Edits to a nanobody designed against ribonuclease P protein component 2

The target was ribonuclease P protein component 2 from a Nanoarchaeota archaeon.

Target sequence: MKPVIPSLREKKRYLVFEIKSNTSFKQQSAEKAVTEEILKFIGTLGYSKAGVIFLKDNYKNNKGILRVGNKHVDEIKMALGLIKQIEKKNVQVNTIYVSGILNKAKKYLKED

Starting nanobody, numbered sequentially along the chain: EVQLVESGGGLVQAGGSLRLSCVASGITLINSANAWYRQPPGNERDWVATIREDRTGYADSVKGRFTVSRDNAKNTLYLQMNSLEPEDTATYYCWDYKAEIWGQGTLVTVSS

The two are predicted to dock like this:
């Protein structure tokens, strides 16, 4: 099989992130911090082009899932790495998994 | 032509240090975001460190051991890697966000 098949529609990737902190953050706080940093990094036009969607129903254990266009995964990883605080508490945000398949990404939401 | 060229990789014992360099030509690094990524054998490329203006960010696995810096006069991005571990074995790539280009990579092998 060919390694790449041309497509007219944008392929999606599911990026699982983890917020490392002594504090558990509610989904709304995590979403706000993550989306604001991405917007700050790539701007409104870049955000739209990257097709960023925070999957609200797939957040637990300080871990969440972003759906992004496949060509933009690296820039989103970079943007997440610049987050220093959420609710004035120090955090480290890690990308822990990337997949084209949501069900595989969901497995990474469980407690370590 | 626009290109990024990494150097400084090699074989090193655990606990050792290496300094990687990434020389840019055809573009200027100072007005962009620059990052180091690494690809362990058989695995996907993963984010290591970012520098943008006065901000730096590090993957949790390298925090405290790796330092990213930039020499604007030499148009060069650096990654100082200390206290190296076998898990740091990978091909290391530099990346420029604005130009959306990668270097060719430099192999780092850390032996126990």
């Amino acid at each position: 099989m060919k390694p790449v098949i041309p497509s007219l529609r944008e392929k999606k990737r599911y990026l699982v992130f983890e917020i490392k902190s002594n504090t558990s953050f509610k989904q709304q706080s995590a979403e706000k911090a993550v989306t604001e940093e991405i917007l700050k990094f790539i701007g409104t036009l870049g955000y739209s082009k990257a097709g960023v969607i925070f999957l609200k129903d797939n957040y637990k254990n300080n871990k969440g899932i972003l759906r992004v266009g496949n060509k933009h995964v690296d820039e989103i990883k970079m943007a997440l790495g610049l987050i220093k605080q959420i609710e004035k508490k120090n955090v480290q945000v890690n990308t822990i998994y990337v997949s084209g398949i949501l069900n595989k990404a969901k497995k990474y939401l469980k407690e370590d | 032509e626009v290109q990024l060229v990494e150097s400084g990789g090699g074989l090193v014992q655990a606990g050792g240090s290496l300094r990687l360099s990434c020389v840019a030509s055809g573009i200027t690094l100072i007005n962009s975001a620059n990052a180091w990524y690494r690809q362990p054998p058989g695995n996907e490329r993963d984010w290591v460190a970012t520098i943008r203006e006065d901000r730096t960010g590090y993957a949790d696995s390298v925090k405290g051991r790796f330092t990213v810096s930039r020499d604007n006069a030499k148009n060069t991005l650096y990654l100082q890697m200390n206290s190296l571990e076998p898990e740091d074995t990978a091909t290391y790539y530099c990346w420029d966000y604005k130009a959306e280009i990668w270097g060719q990579g430099t192999l780092v092998t850390v032996s126990s």

All structures and changes in binding described here were predicted by computation, and none was measured.

1. The first mutant changed Thr56 to Ser in CDR2 of the nanobody, and its predicted affinity was far lower than that of the starting design. Thr56 had made a hydrogen bond through its backbone to Lys84, in a loop of the target. With serine, the complex could not be modelled reliably. Serine has the same backbone and lacks only a methyl group, so the contacts did not explain the loss. The starting design remained the running best.

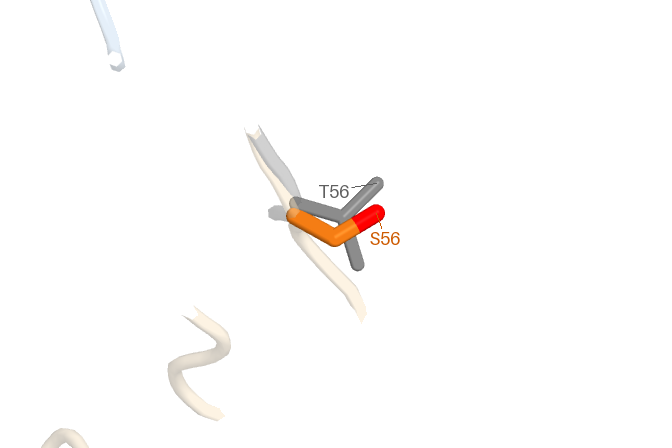
Thr56 to Ser, overlaid on the earlier pose with no target residue near enough to draw; close-ups show the old side chain in gray, the new in orange and target residues in blue. These views use one predicted model apiece and draw its polar contacts as dashes; the text follows the consensus of the predictions, so the two can differ.

2. Arg52 to Glu and Thr56 to Val, both in CDR2, were together expected to hurt binding severely. Arg52 had rested against the target's Phe41, and no dependable binding mode emerged for the mutant. One edit reversed a charge and the other removed a hydroxyl, but their effects could not be separated. Neither was kept.

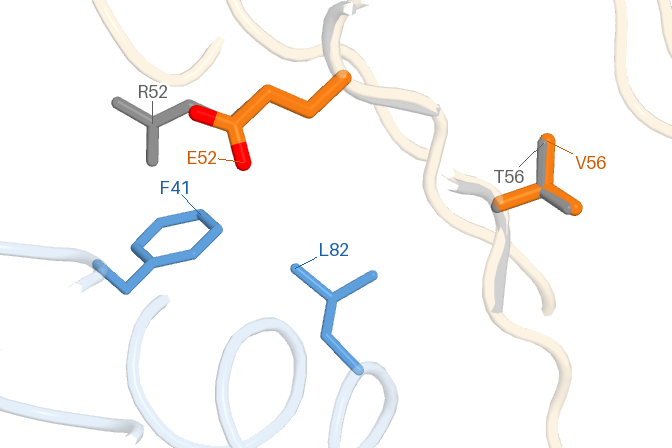
Arg52 to Glu and Thr56 to Val, overlaid on the earlier pose, with target Phe41 and Leu82.

3. Combining Arg55 to Lys with Tyr58 to Phe, again in CDR2, gave a far lower predicted affinity. Arg55 had formed a salt bridge with the target's Glu37, lain against Leu82 and hydrogen-bonded to that residue's backbone, despite the like charge of Lys40 nearby. The backbone of Tyr58 had bonded to Gln92 in a target strand. Although both edits were conservative, the mutant's placement was uncertain, and the pair was discarded.

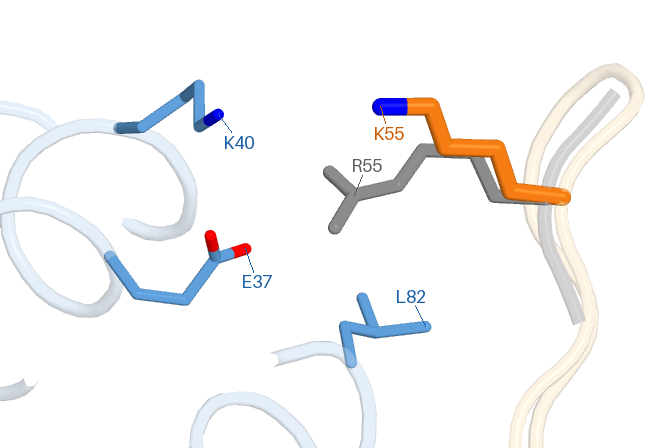
Arg55 to Lys, overlaid on the earlier pose, with target Glu37, Lys40 and Leu82.

4. Arg52 to Lys, made alone, raised the predicted affinity. Lysine lay against the target's Phe41 as arginine had, keeping the positive charge on a slimmer side chain. It may have fitted more easily beside the ring, but the contacts showed no clear cause for the gain. This mutant became the running best.

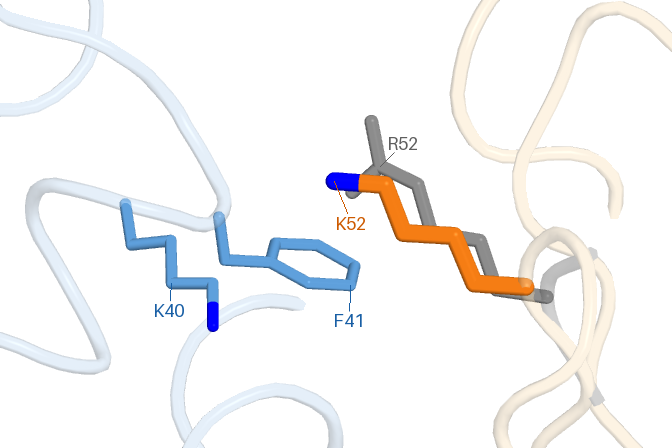
Arg52 to Lys, with target Lys40 and Phe41.

5. Asn34 to Ser, in CDR1, was expected to help binding. Both side chains only grazed the target's Met78, but the nanobody's Thr50 gained a hydrogen bond to the backbone of Met78. The benefit was therefore probably indirect, with the smaller residue perhaps letting its neighbours settle against the target helix. Ser34 was carried forward alongside Lys52.

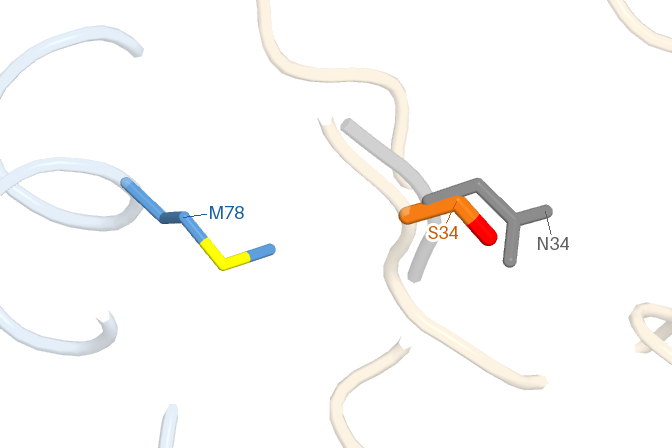
Asn34 to Ser, with target Met78.

6. With Ala33 to Pro in CDR1 and Arg55 to Phe in CDR2, predicted affinity fell far below that of the running best. Ala33 had sat against the target's Phe41, and the mutant could not be placed with confidence. Proline restricts the backbone, while phenylalanine cannot reproduce arginine's polar bonds to Glu37 and Leu82 of the target. Either edit could have been responsible, and both were dropped.

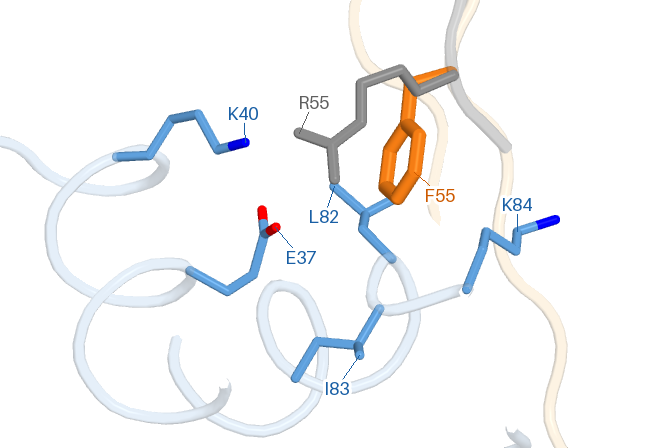
Arg55 to Phe, overlaid on the earlier pose, with target Glu37, Lys40, Leu82 and Lys84.

7. Predicted affinity was higher when Tyr58 to Leu in CDR2 was paired with Tyr97 to Lys in CDR3. Leu58 preserved the backbone hydrogen bond to the target's Gln92. Tyr97 had been lying against Ile42 and Glu75 of the target, whereas Lys97 formed a salt bridge with Glu75. The nanobody's Lys52 also gained a hydrogen bond to the backbone of target Lys40. Pairing an acid with an opposite charge was a plausible source of the gain, but neither edit was tested alone. Both entered the running best.

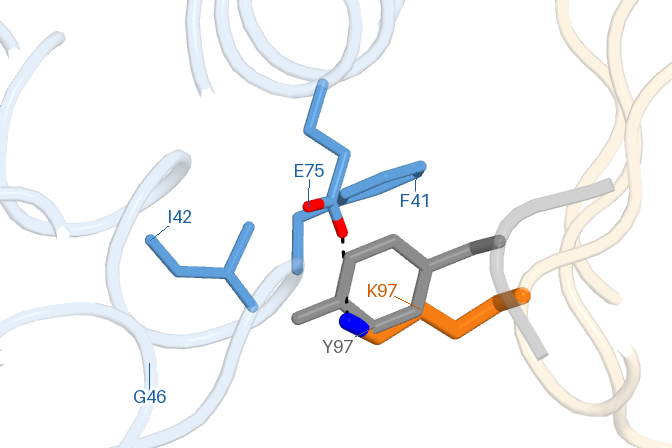
Tyr97 to Lys, with target Phe41, Ile42 and Glu75.

8. Thr56 to Ser together with Leu58 to Val left predicted affinity about the same. Val58 kept the backbone bond to the target's Gln92, while Ser56 lost the bond to Lys84 and only brushed that residue and Leu82. Serine had been very costly in the starting design, so its effect seemed to depend on the surrounding sequence. The running best was unchanged.

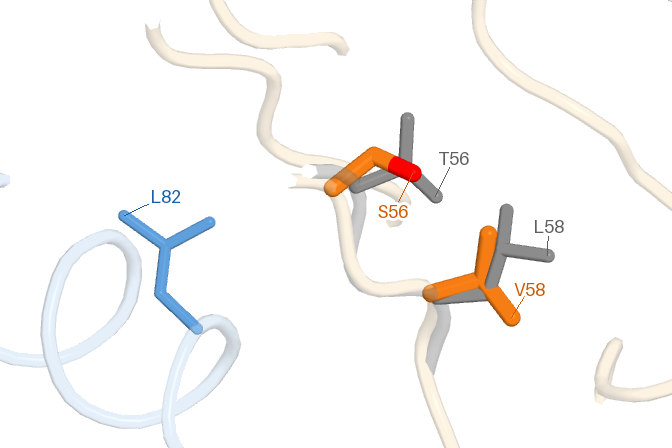
Thr56 to Ser and Leu58 to Val, with target Leu82.

9. Ala35 to Leu, in CDR1, was expected to hurt binding greatly. The alanine methyl group had fitted against the target's Met78, and leucine yielded no trustworthy model of the complex. There was probably too little room for a larger side chain, even a hydrophobic one. Alanine was retained.

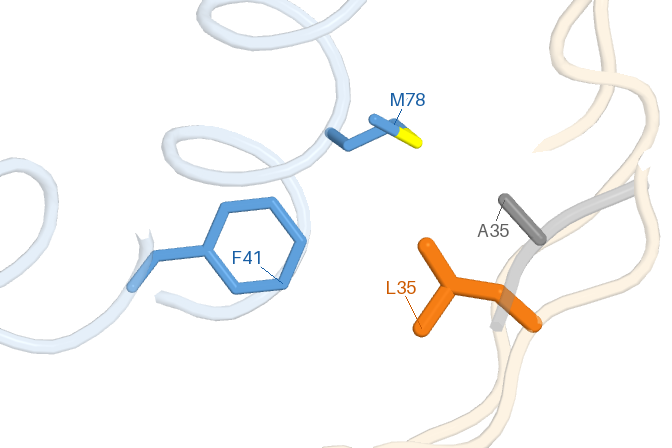
Ala35 to Leu, with target Phe41 and Met78.

10. Tested by itself, Arg55 to Lys gave a far lower predicted affinity and was rejected. Lysine kept the salt bridge with the target's Glu37 and still touched Leu82, but the hydrogen bond to the Leu82 backbone disappeared. A salt bridge gained between the nanobody's Asp46 and target Lys77 did not compensate. Arginine's broad guanidinium group can serve separate partners at once, and the result suggested that its backbone bond mattered more than its charge.

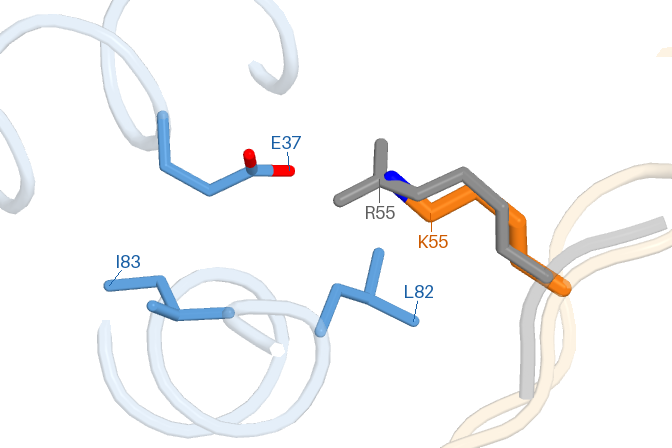
Arg55 to Lys, with target Glu37, Leu82 and Ile83.

11. Lys52 to Met made no appreciable difference to predicted affinity. Lysine had bonded to the backbone of the target's Lys40 and leaned on Leu82. Methionine gave up the bond but lay against both Phe41 and Leu82, so nonpolar contact may have offset the loss. A positive charge appeared dispensable here, although Lys52 stayed in the running best.

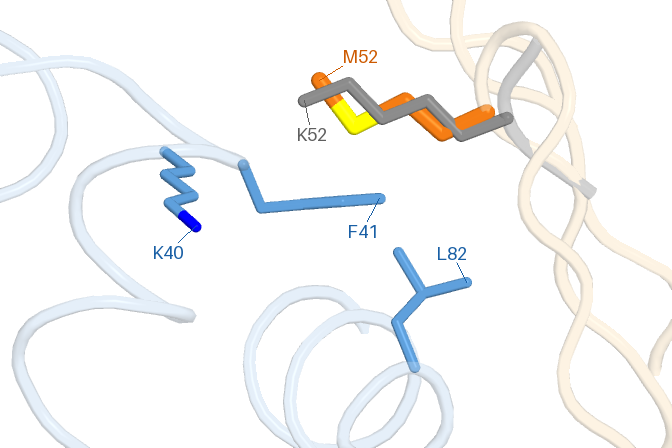
Lys52 to Met, with target Lys40, Phe41 and Leu82.

12. Ile30 to Glu, in CDR1, was expected neither to help nor to hurt. Neither residue made lasting contact with the target, which probably explained why replacing a hydrophobic side chain with an acidic one mattered so little. The edit was not adopted.

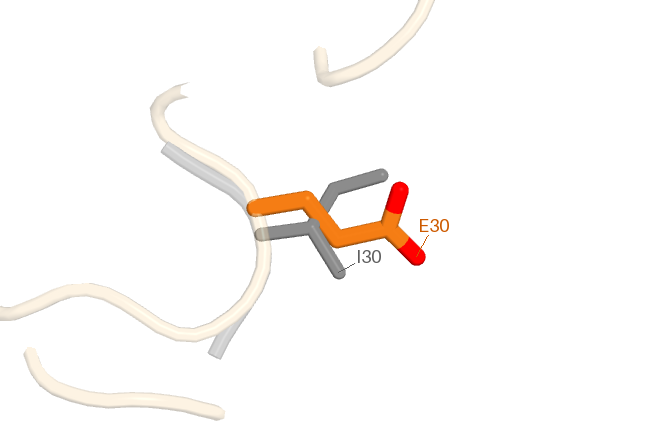
Ile30 to Glu, with no target residue near enough to draw.

13. Shortening Leu58 to Ala lowered the predicted affinity. The backbone hydrogen bond to the target's Gln92 survived, so the direct contact did not account for the decline. Larger side chains such as leucine or valine may have supported this stretch of the nanobody better than a lone methyl group. Leucine remained in place.

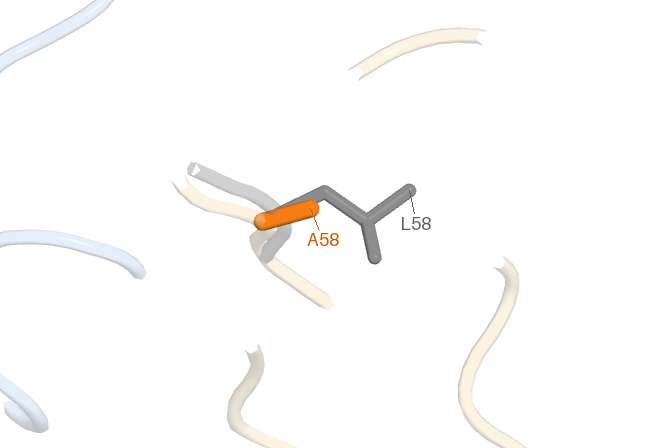
Leu58 to Ala, with no target residue near enough to draw.

14. The reversion of Lys52 to Arg left predicted affinity essentially level with the running best. Arginine stayed against the target's Leu82 but lacked lysine's bond to the Lys40 backbone. As with methionine, losing that bond cost little. The earlier advantage of lysine over arginine was thus not evident in this background, though Lys52 was kept.

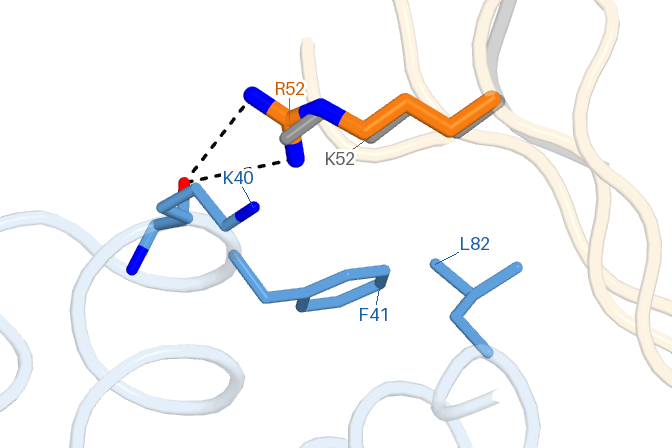
Lys52 to Arg, with target Lys40, Phe41 and Leu82.

15. For Arg55 to Asn, predicted affinity was about unchanged. Asparagine lost the salt bridge with the target's Glu37, but it also removed the like charge near Lys40, and it preserved both the contact with Leu82 and the hydrogen bond to its backbone. Lysine had kept the salt bridge and lost that bond, so the comparison pointed to the backbone bond as the more important interaction. The running best retained arginine.

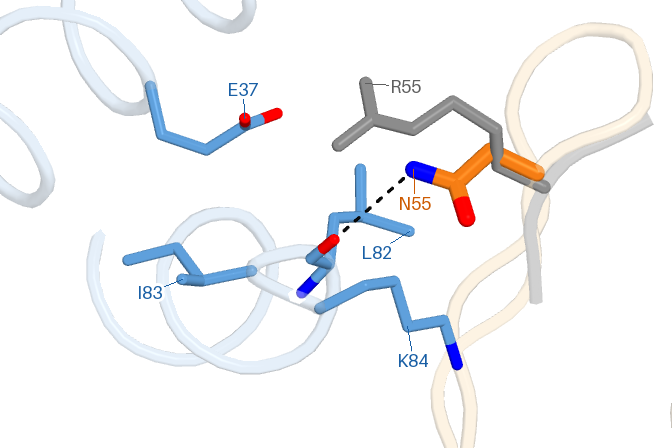
Arg55 to Asn, with target Glu37, Leu82, Ile83 and Lys84.

16. Arg55 to Leu was expected to hurt binding badly, and was set aside. No convincing arrangement of the complex was found. Leucine is close to asparagine in size, but its side chain cannot donate a hydrogen bond to the backbone of the target's Leu82. This supported the inference that nonpolar contact alone was insufficient at position 55.

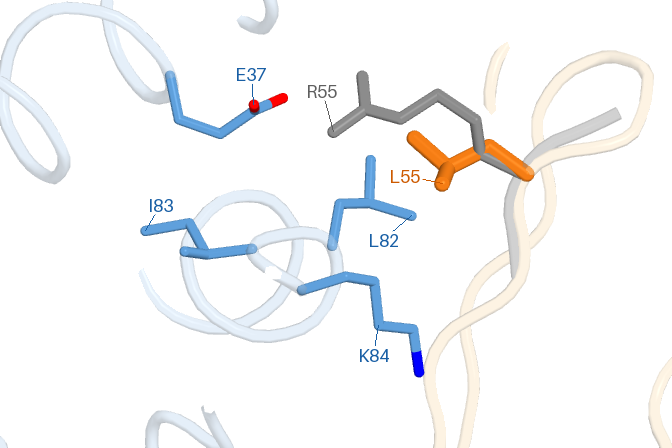
Arg55 to Leu, overlaid on the earlier pose, with target Glu37, Leu82, Ile83 and Lys84.

17. The mutant carrying Ala35 to Gly in CDR1 and Thr50 to Ile in CDR2 had a far lower predicted affinity. Glycine lost contact with the target's Met78. Isoleucine touched Phe41, Met78 and Leu82 as threonine had, but lacked the hydroxyl to bond with the Met78 backbone. The framework was disturbed too: Tyr37 lost its hydrogen bond and Arg45 its salt bridge to target Asp74, Trp47 left target Gly81, and Asp46 approached the like charge of Asp74. New contacts from Arg55 to target Lys84 and from Asp60 to target Asn94 did not offset this. The nanobody seemed to have shifted, though neither edit could be singled out, and neither was kept.

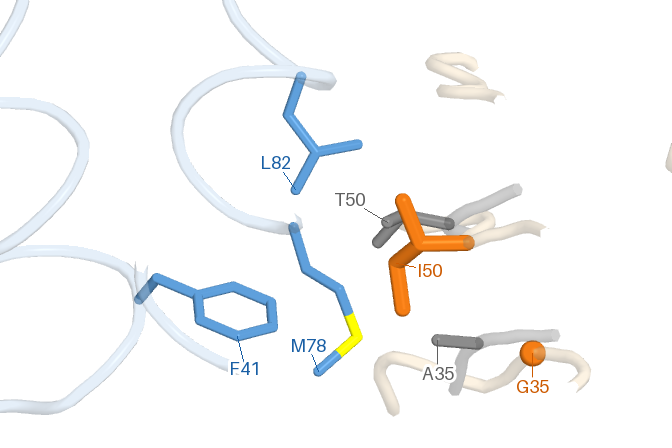
Thr50 to Ile and Ala35 to Gly, with target Phe41, Met78 and Leu82.

18. Thr50 to Asp also sent predicted affinity far below the running best. Threonine had nestled among the target's Phe41, Met78 and Leu82 while bonding to the Met78 backbone, and aspartate left the binding mode unresolved. Burying a carboxylate among nonpolar side chains is costly, and it would normally be unable to donate that hydrogen bond. Threonine was retained.

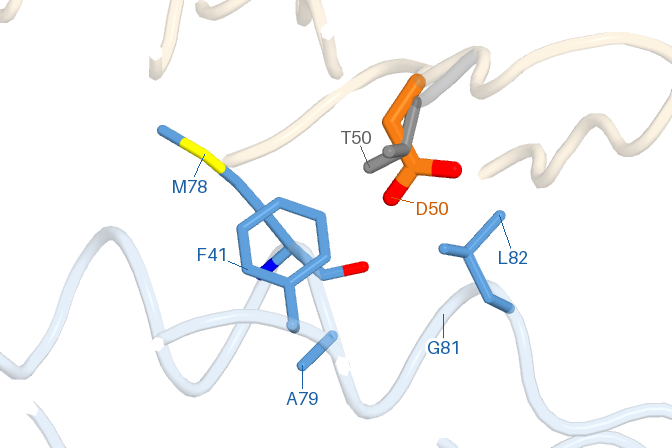
Thr50 to Asp, overlaid on the earlier pose, with target Phe41, Met78, Gly81 and Leu82.

19. Trp95 to Phe, in CDR3, was expected to hurt binding. Tryptophan had spanned the target's Phe41, Glu75 and Met78, whereas phenylalanine reached only Met78. The nanobody's Lys97 came to touch Phe41, but its Glu100 moved near the like charge of Glu75, and Lys52 lost its bond to target Lys40. The smaller ring probably covered this surface less well, and the edit was not taken up.

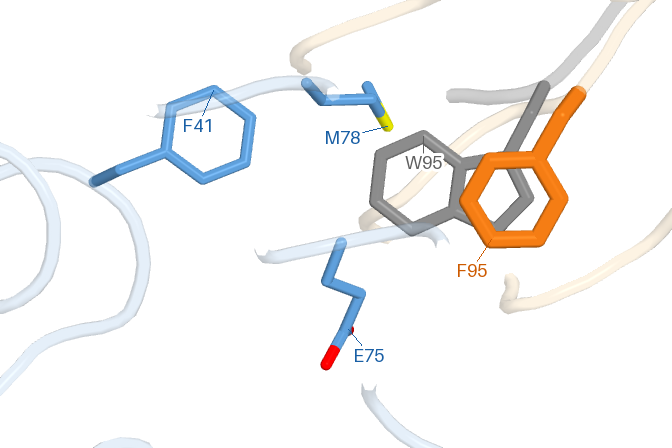
Trp95 to Phe, with target Phe41, Glu75 and Met78.

The best design overall was the seventh mutant, which carried Asn34 to Ser, Arg52 to Lys, Tyr58 to Leu and Tyr97 to Lys. Its predicted affinity was far higher than that of the starting design, and its interface was modelled with confidence.

Final nanobody: EVQLVESGGGLVQAGGSLRLSCVASGITLINSASAWYRQPPGNERDWVATIKEDRTGLADSVKGRFTVSRDNAKNTLYLQMNSLEPEDTATYYCWDKKAEIWGQGTLVTVSS

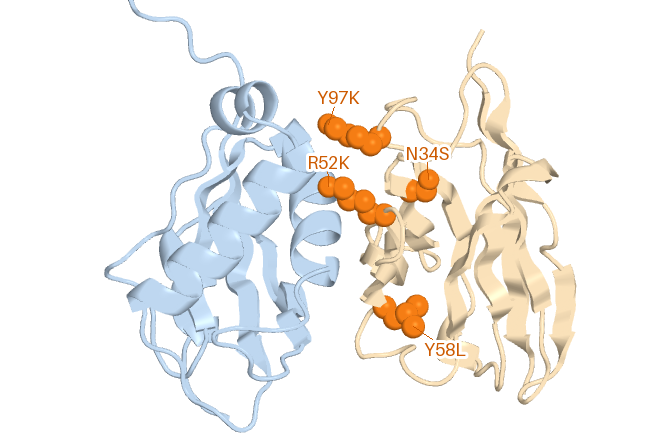
The final complex, with the target in pale blue, the nanobody in pale orange and side chains that differ from the start as orange spheres.

Taken together, the predictions favored a close fit to the nonpolar helical surface formed by the target's Phe41, Met78 and Leu82. On the nanobody, this meant a small alanine at 35, the large ring of tryptophan at 95, and threonine at 50, which combined nonpolar contact with a hydrogen bond to the Met78 backbone. Serine was preferred to asparagine at 34. Position 55 appeared to need a side chain that bonded to the target's Leu82 backbone, as arginine and asparagine did. Position 52 ultimately accepted lysine, arginine or methionine, and position 30 tolerated an acid.

At the edges of this surface, the favored design paired Lys97 with the target's Glu75 and placed leucine at 58, although these edits were only assessed together. Its framework residues Tyr37, Arg45 and Trp102 met target Asp74, Trp47 covered Lys77, Met78 and Gly81, Asp60 paired with Lys20, and Lys63 bonded to Gln92, but none of these framework residues was varied. The predictions argued against leucine at 35, aspartate at 50, lysine or leucine at 55, alanine at 58 and a smaller ring at 95. Threonine was the safer choice at 56, where serine was tolerated in only one of the backgrounds tried.